The starting design is a 114-residue nanobody that sits with all three CDR loops against a mostly helical face of its target, a DUF1492 domain-containing protein. Every structure and binding outcome here comes from computation, not experiment.

Target: MTTKEYLGQISRLNRMINNKLTEIAQLKDMAASISAPQNGERVQTTPNFDKIGTKYAKIDEMERKIDGMVDELVDKKEKIIQQIDSMEDENTYNILFARYIEKKTFEVIATEMKYSWRQVVRLHGTALKQFEKKYGEVYLNQ

Starting nanobody: QVQLVESGGGLVQAEGSLRLSCLVSGDTSRYLAMGWYRQAPGKQREFVARISYSGRIKYADSVRGRFTISKDNSKKTLYLQMGSLQPEDTAVYYCRLESDLDYWGQGTQVTVSS

A model of the two together, with the target as the first chain:
């Protein structure tokens, strides 16, 4: 993966987790509902423990998957923060941390660092090259 | 906006116990995990314990069996019960909340004397 993709994993994992959380909330709503009779038809599902057990087993499986993704997110974020903290160039550190950890736009970064938008874009390109020189072996062949 | 305030640190003798608290304020409707980290002087910050939004718990190997993480949702408070404390547990302990953004408390000092 590229340097930008590597540093962008945090945002990508966050989006994937949020999508899964939405999906599991929908499953929990469905599992909590009780089937109502329709047109006088009555489903004799009392007790249908196999269907209820299957839905709760699926919810549990999905929660375990989300927990694994959260562990991955937290561990990758901590590793990437440590790598950014190791950058010796002050502009590189500030830009990478603001962009990929604090998730700020280039416009906000420019305002806070008191640079023009064009300067921030240029310094960001330099920061990616410096980061890749130091850590590229960790991710470029993946 | 989320704020985290740790409390419960202090000086304790070896083999003693402490309970750390982390009061969470602000919007936490969509948190992913909460946890504890620690940093001793001259060392990198290290993971101690984490509890996910679904309640799954993970511990660092160095504290497993001695520390217990728990959460009280009604009080919006994360706890770390620390038992069998040793001098090497001396550190500043930080509370962390993982959501869309990463939130940290200011830390609370734990000092374990021999």

Numbering is sequential along each chain, not by an antibody scheme. CDR1 rests near the target's Ile17 and Val70, CDR2 meets its Leu21, Ile66 and an acidic stretch around Asp67, and CDR3 reaches its Lys77 and Lys103. Each candidate alters the incumbent, the best nanobody so far.

## Position 31

Q: Tyr31 in CDR1 has no lasting contact with the target. What does alanine in place of Tyr31 do?

A: Predicted binding is about the same, and the incumbent stays. Alanine makes no lasting contact either, suggesting this side chain matters little to the interface.

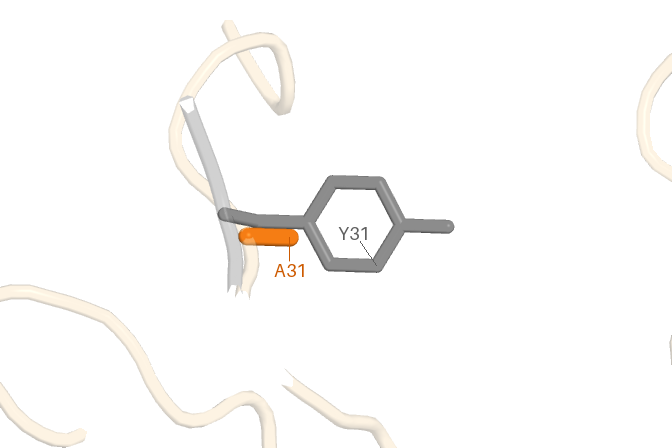
Alanine (orange) in place of Tyr31 (gray), with no target residue (blue in close-ups) near enough to draw. Throughout, dashed lines are the polar contacts of just the one model drawn; the discussion ignores those that don't recur across predictions.

## Position 50

Q: Arg50 in CDR2 forms salt bridges with the target's Asp71 and Asp75 and lies against Val74. How does lysine in place of Arg50 fare?

A: This candidate is predicted to bind more weakly. Lysine keeps only the Asp71 bridge, perhaps because its compact charged tip cannot span the aspartates.

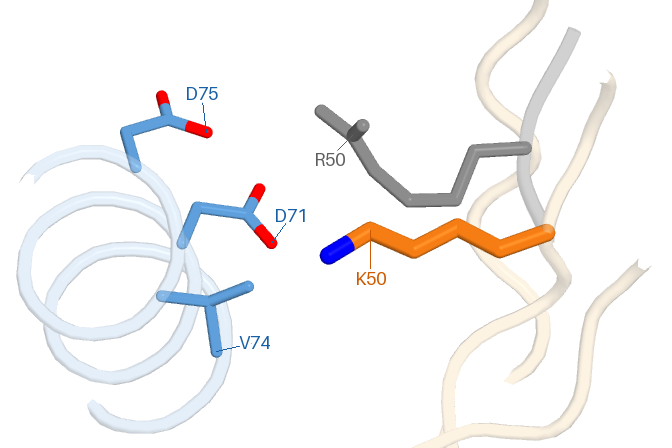
Lysine in place of Arg50, with target Asp71, Val74 and Asp75.

## Position 30

Q: Arg30 in CDR1 hydrogen-bonds to the target's Thr22 and Asn18 backbone. What about isoleucine in place of Arg30?

A: The nanobody is predicted to bind more weakly. Its placement is too uncertain to read contacts from, though an isoleucine side chain cannot supply those hydrogen bonds.

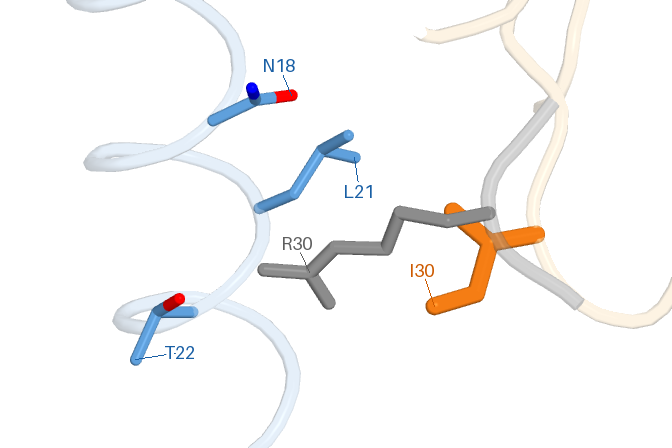
Isoleucine in place of Arg30, with target Asn18, Leu21 and Thr22.

## Positions 33, 50, 52 and 98

Q: On the target, CDR1's Ala33 grazes Val70, CDR2's Arg50 bridges Asp71 and Asp75, CDR2's Ser52 hydrogen-bonds to Asp67, and CDR3's Glu98 touches Val74 and pairs with Lys77. What comes of combining leucine in place of Ala33, asparagine in place of Arg50, histidine in place of Ser52 and leucine in place of Glu98?

A: The combination is predicted to bind more tightly and becomes the incumbent. Leu33 presses against target Val70, while His52 meets target Asp67 and Val70 and hydrogen-bonds to Asp71. Asn50 has no lasting contact, and Leu98 only skims target Val70, Leu73, Val74 and Lys77. Better cover of this nonpolar patch may outweigh the lost salt bridges, but no single substitution can take the credit.

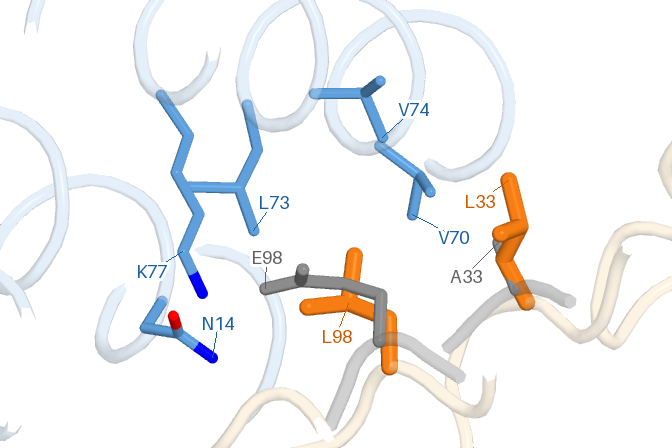
Leucines in place of Glu98 and Ala33, with target Asn14, Val70, Leu73, Val74 and Lys77.

## Position 100

Q: Asp100 in CDR3 hydrogen-bonds to the target's Asn18 and, through its backbone, Lys103. What follows from valine in place of Asp100?

A: With valine, the design is predicted to bind more weakly. It merely brushes target Asn14 and Lys103, so this polar spot probably needs a hydrogen-bonding partner.

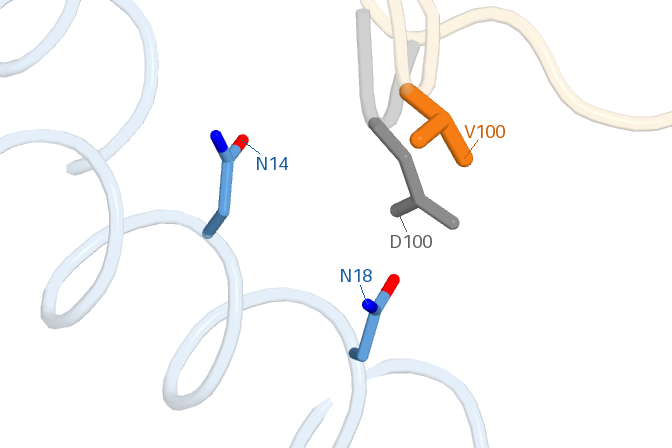
Valine in place of Asp100, with target Asn14 and Asn18.

## Position 101

Q: Leu101 in CDR3 leans on the target's Lys103. How does glutamate in place of Leu101 compare?

A: Predicted binding hardly changes, and leucine is kept. Glutamate finds no lasting partner despite the nearby lysine. Gains and losses elsewhere may balance out.

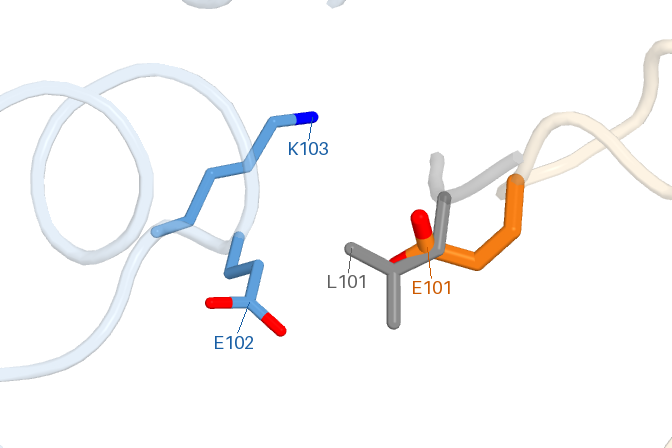
Glutamate in place of Leu101, with target Glu102 and Lys103.

## Position 98

Q: Leu98 in CDR3 lightly touches the target's Val70, Leu73, Val74 and Lys77. What does tyrosine in place of Leu98 bring?

A: The result is predicted to bind more weakly. Tyrosine hydrogen-bonds to target Asn14 and contacts Leu73, but the nanobody's Ser99 and Arg30 lose their bonds to target Asn14 and Thr22, respectively. The ring may unsettle its surroundings.

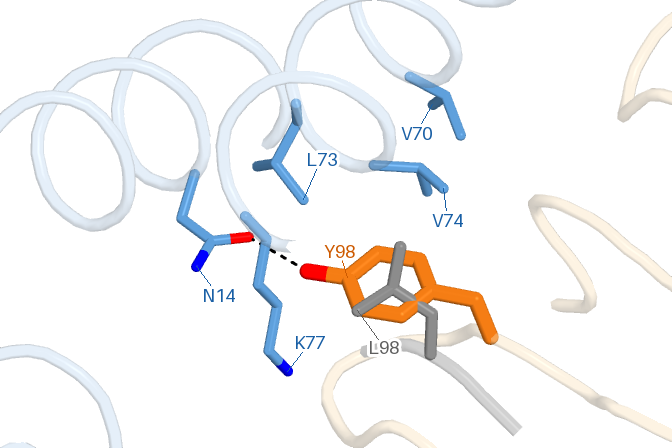
Tyrosine in place of Leu98, with target Asn14, Val70, Leu73, Val74 and Lys77.

## Position 52

Q: His52 in CDR2 lies against the target's Asp67 and Val70 and hydrogen-bonds to Asp71. What happens with serine in place of His52?

A: Restoring serine gives a new incumbent, predicted to bind more tightly. Its hydroxyl bonds to target Asp67 again, and may fit this space better than a ring. A successful group of substitutions can thus hide an unhelpful member.

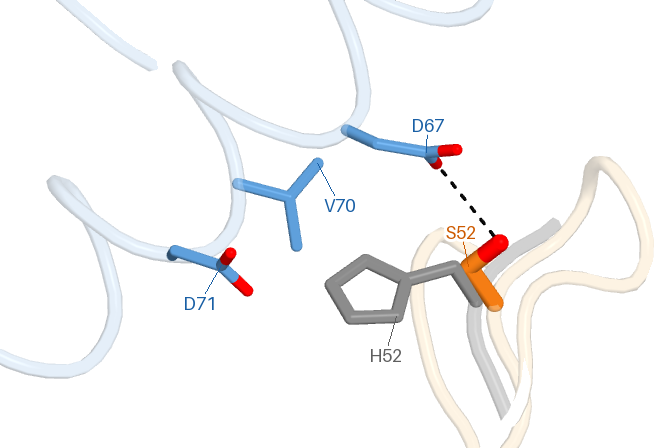
Serine in place of His52, with target Asp67, Val70 and Asp71.

## Lysine at 53

Q: Tyr53 in CDR2 rests on the target's Leu21 and Ile66. What about lysine in place of Tyr53?

A: This version is predicted to bind far more weakly. Lysine forms a salt bridge with target Asp67, the nanobody shifts, and its Ser52 loses that aspartate. A charge pair seems a poor exchange for nonpolar packing here.

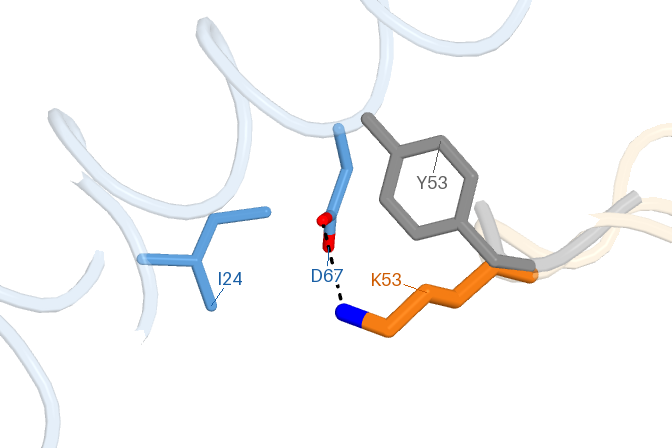
Lysine in place of Tyr53, with target Ile24 and Asp67 and the old binder overlaid on the new pose.

## Tyrosine at 56

Q: Arg56 in CDR2 lies along the target's Asp67 and forms a salt bridge with Asp71. How does tyrosine in place of Arg56 do?

A: It is predicted to bind more weakly. Tyrosine still touches Asp67, but the bridge goes and the nanobody moves, pulling its Tyr53 off target Leu21 and Ile66. Arginine probably helps hold the loop in position.

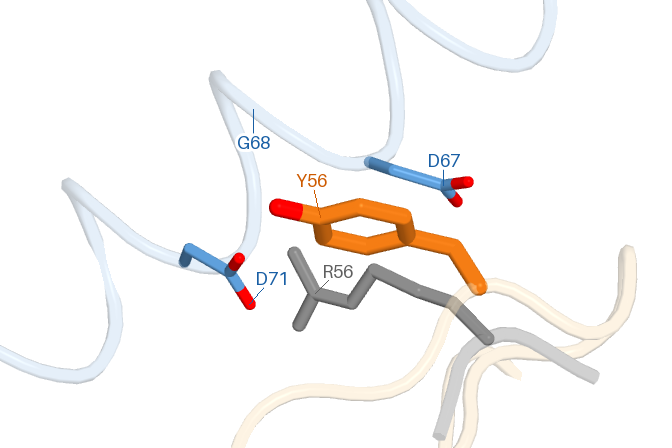
Tyrosine in place of Arg56, with target Asp67, Gly68 and Asp71.

## Position 54

Q: Ser54 in CDR2 touches the target's Glu63 and hydrogen-bonds to Asp67. What is the effect of alanine in place of Ser54?

A: The alanine candidate is predicted to bind more weakly. The Glu63 contact survives, which points to the lost hydroxyl bond as the likely cause.

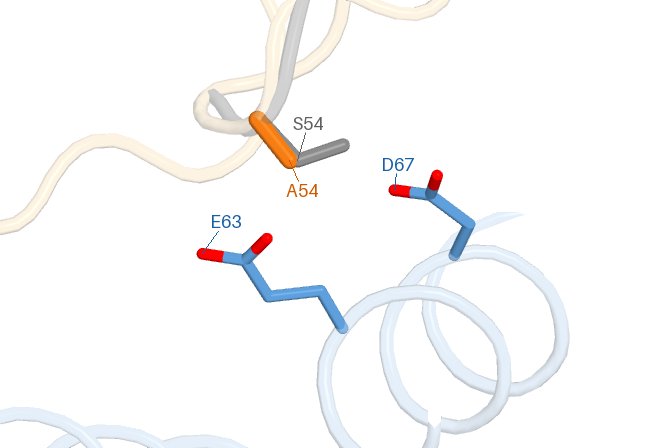
Alanine in place of Ser54, with target Glu63 and Asp67.

## Lysine at 56

Q: Arg56 still meets the target's Asp67 and Asp71. What happens with lysine in place of Arg56?

A: Though the charge is unchanged, the nanobody is predicted to bind more weakly. Lysine only grazes Asp67 and misses the Asp71 bridge. Arginine's reach and broad tip seem to matter.

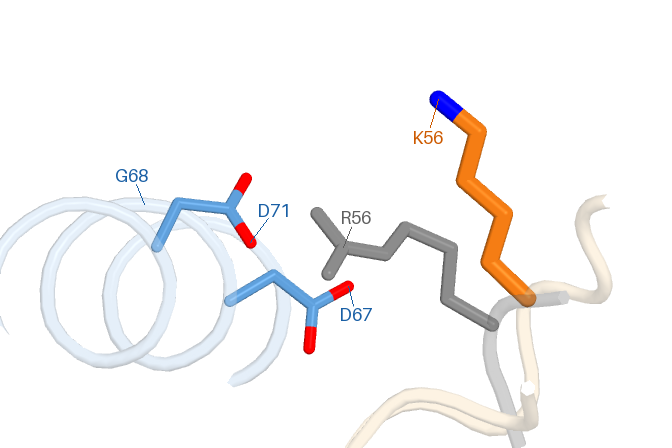
Lysine in place of Arg56, with target Asp67, Gly68 and Asp71.

## Leucine at 53

Q: Tyr53 sets its ring against the target's Leu21 and Ile66. How does leucine in place of Tyr53 compare?

A: The candidate is predicted to bind more weakly. Leucine touches target Glu63 and Ile66, and its backbone bonds to Asp67, but it misses Leu21. It may be too small to span the patch.

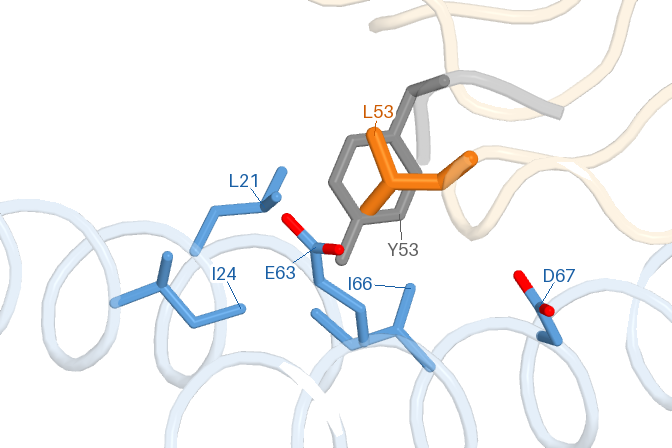
Leucine in place of Tyr53, with target Leu21, Ile24, Glu63, Ile66 and Asp67.

## Isoleucine at 53

Q: Against the same target residues, Leu21 and Ile66, what does isoleucine in place of Tyr53 do?

A: This too is predicted to bind more weakly. Isoleucine keeps Leu21 but loses Ile66, suggesting that nonpolar character alone is not enough.

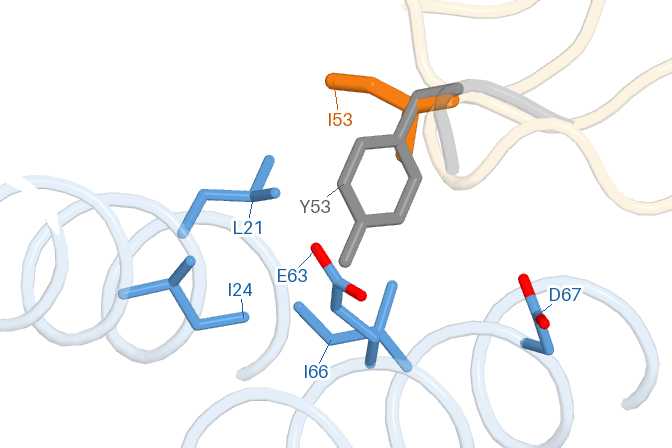
Isoleucine in place of Tyr53, with target Leu21, Ile24, Glu63, Ile66 and Asp67.

## Tryptophan at 53

Q: Tyr53 remains on the target's Leu21 and Ile66. How does tryptophan in place of Tyr53 fare?

A: Predicted to bind more tightly, this candidate becomes the incumbent. Tryptophan keeps those contacts, adds target Ile24 and Glu63, and hydrogen-bonds to Asp67. Its broad ring system likely covers a surface that smaller side chains only partly reach.

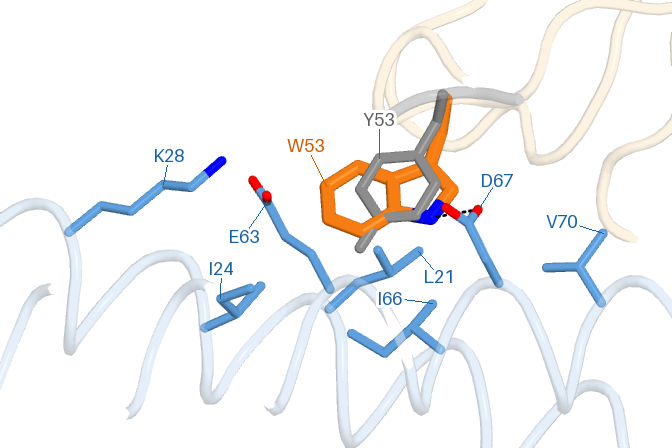
Tryptophan in place of Tyr53, with target Leu21, Ile24, Lys28, Glu63, Ile66, Asp67 and Val70.

## Arginine at 33

Q: Leu33 in CDR1 presses on the target's Val70. What comes of arginine in place of Leu33?

A: The nanobody is predicted to bind far more weakly. Arginine touches Val70, bridges to target Asp71 and bonds to the Asp67 backbone. But the pose shifts, breaking the binder's Arg30 hydrogen bonds and lifting its Trp53 from target Leu21. Accommodating the long side chain apparently costs more than it gains.

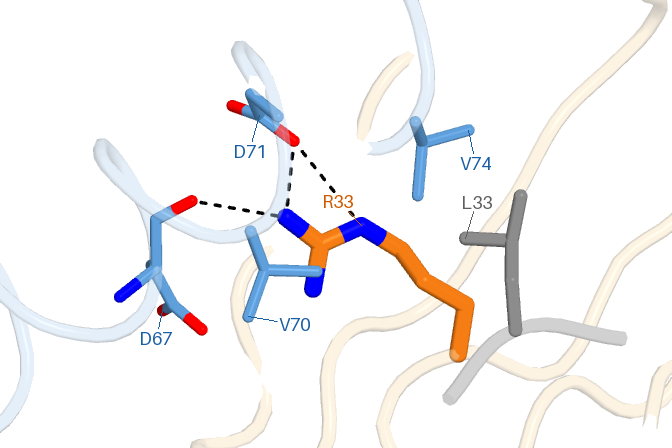
Arginine in place of Leu33, with target Asp67, Val70, Asp71 and Val74.

## Glycine at 33

Q: With Leu33 still against the target's Val70, what does glycine in place of Leu33 do?

A: This design is predicted to bind more weakly, so leucine stays. Glycine makes no lasting contact, suggesting that leucine's packing contributes.

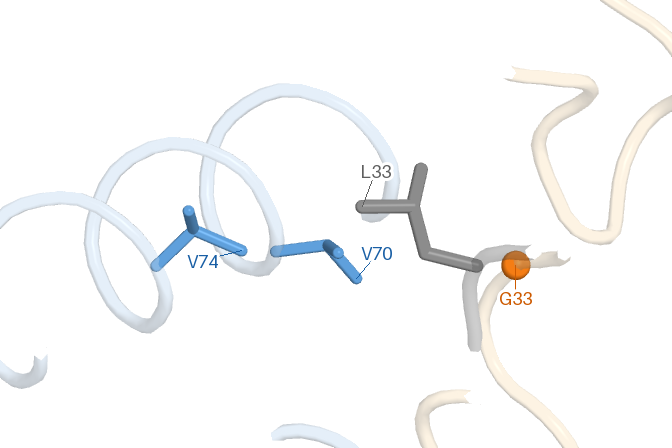
Glycine in place of Leu33, with target Val70 and Val74.

## The resulting design

The best design has leucine in place of Ala33, asparagine in place of Arg50, tryptophan in place of Tyr53 and leucine in place of Glu98. It is predicted to bind far more tightly than the start, with a confidently modelled interface.

Final nanobody: QVQLVESGGGLVQAEGSLRLSCLVSGDTSRYLLMGWYRQAPGKQREFVANISWSGRIKYADSVRGRFTISKDNSKKTLYLQMGSLQPEDTAVYYCRLLSDLDYWGQGTQVTVSS

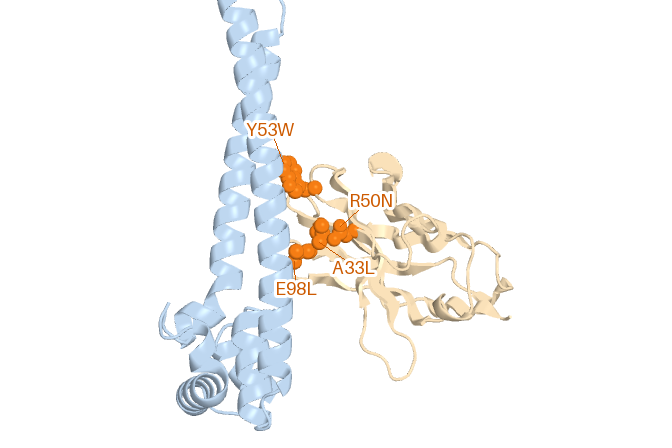
The final complex, with the target pale blue, the binder pale orange and side chains that differ from the start as orange spheres.

The predictions favor a large aromatic at binder position 53, spanning the target's Leu21, Ile24 and Ile66, and a medium nonpolar side chain at 33 against its Val70. Around these they favor serines at 52 and 54 for target Asp67, arginine at 56 for target Asp71, and arginine at 30 and aspartate at 100 for the polar area around target Asn18. Binder positions 31 and 101 tolerate the substitutions tried, while the contributions of Asn50 and Leu98 remain unresolved.

The predictions disfavor removing those polar partners, shrinking 33 or 53, and placing tyrosine at 98. Most costly are long, positively charged side chains at 33 or 53, which gain a salt bridge but shift the whole nanobody.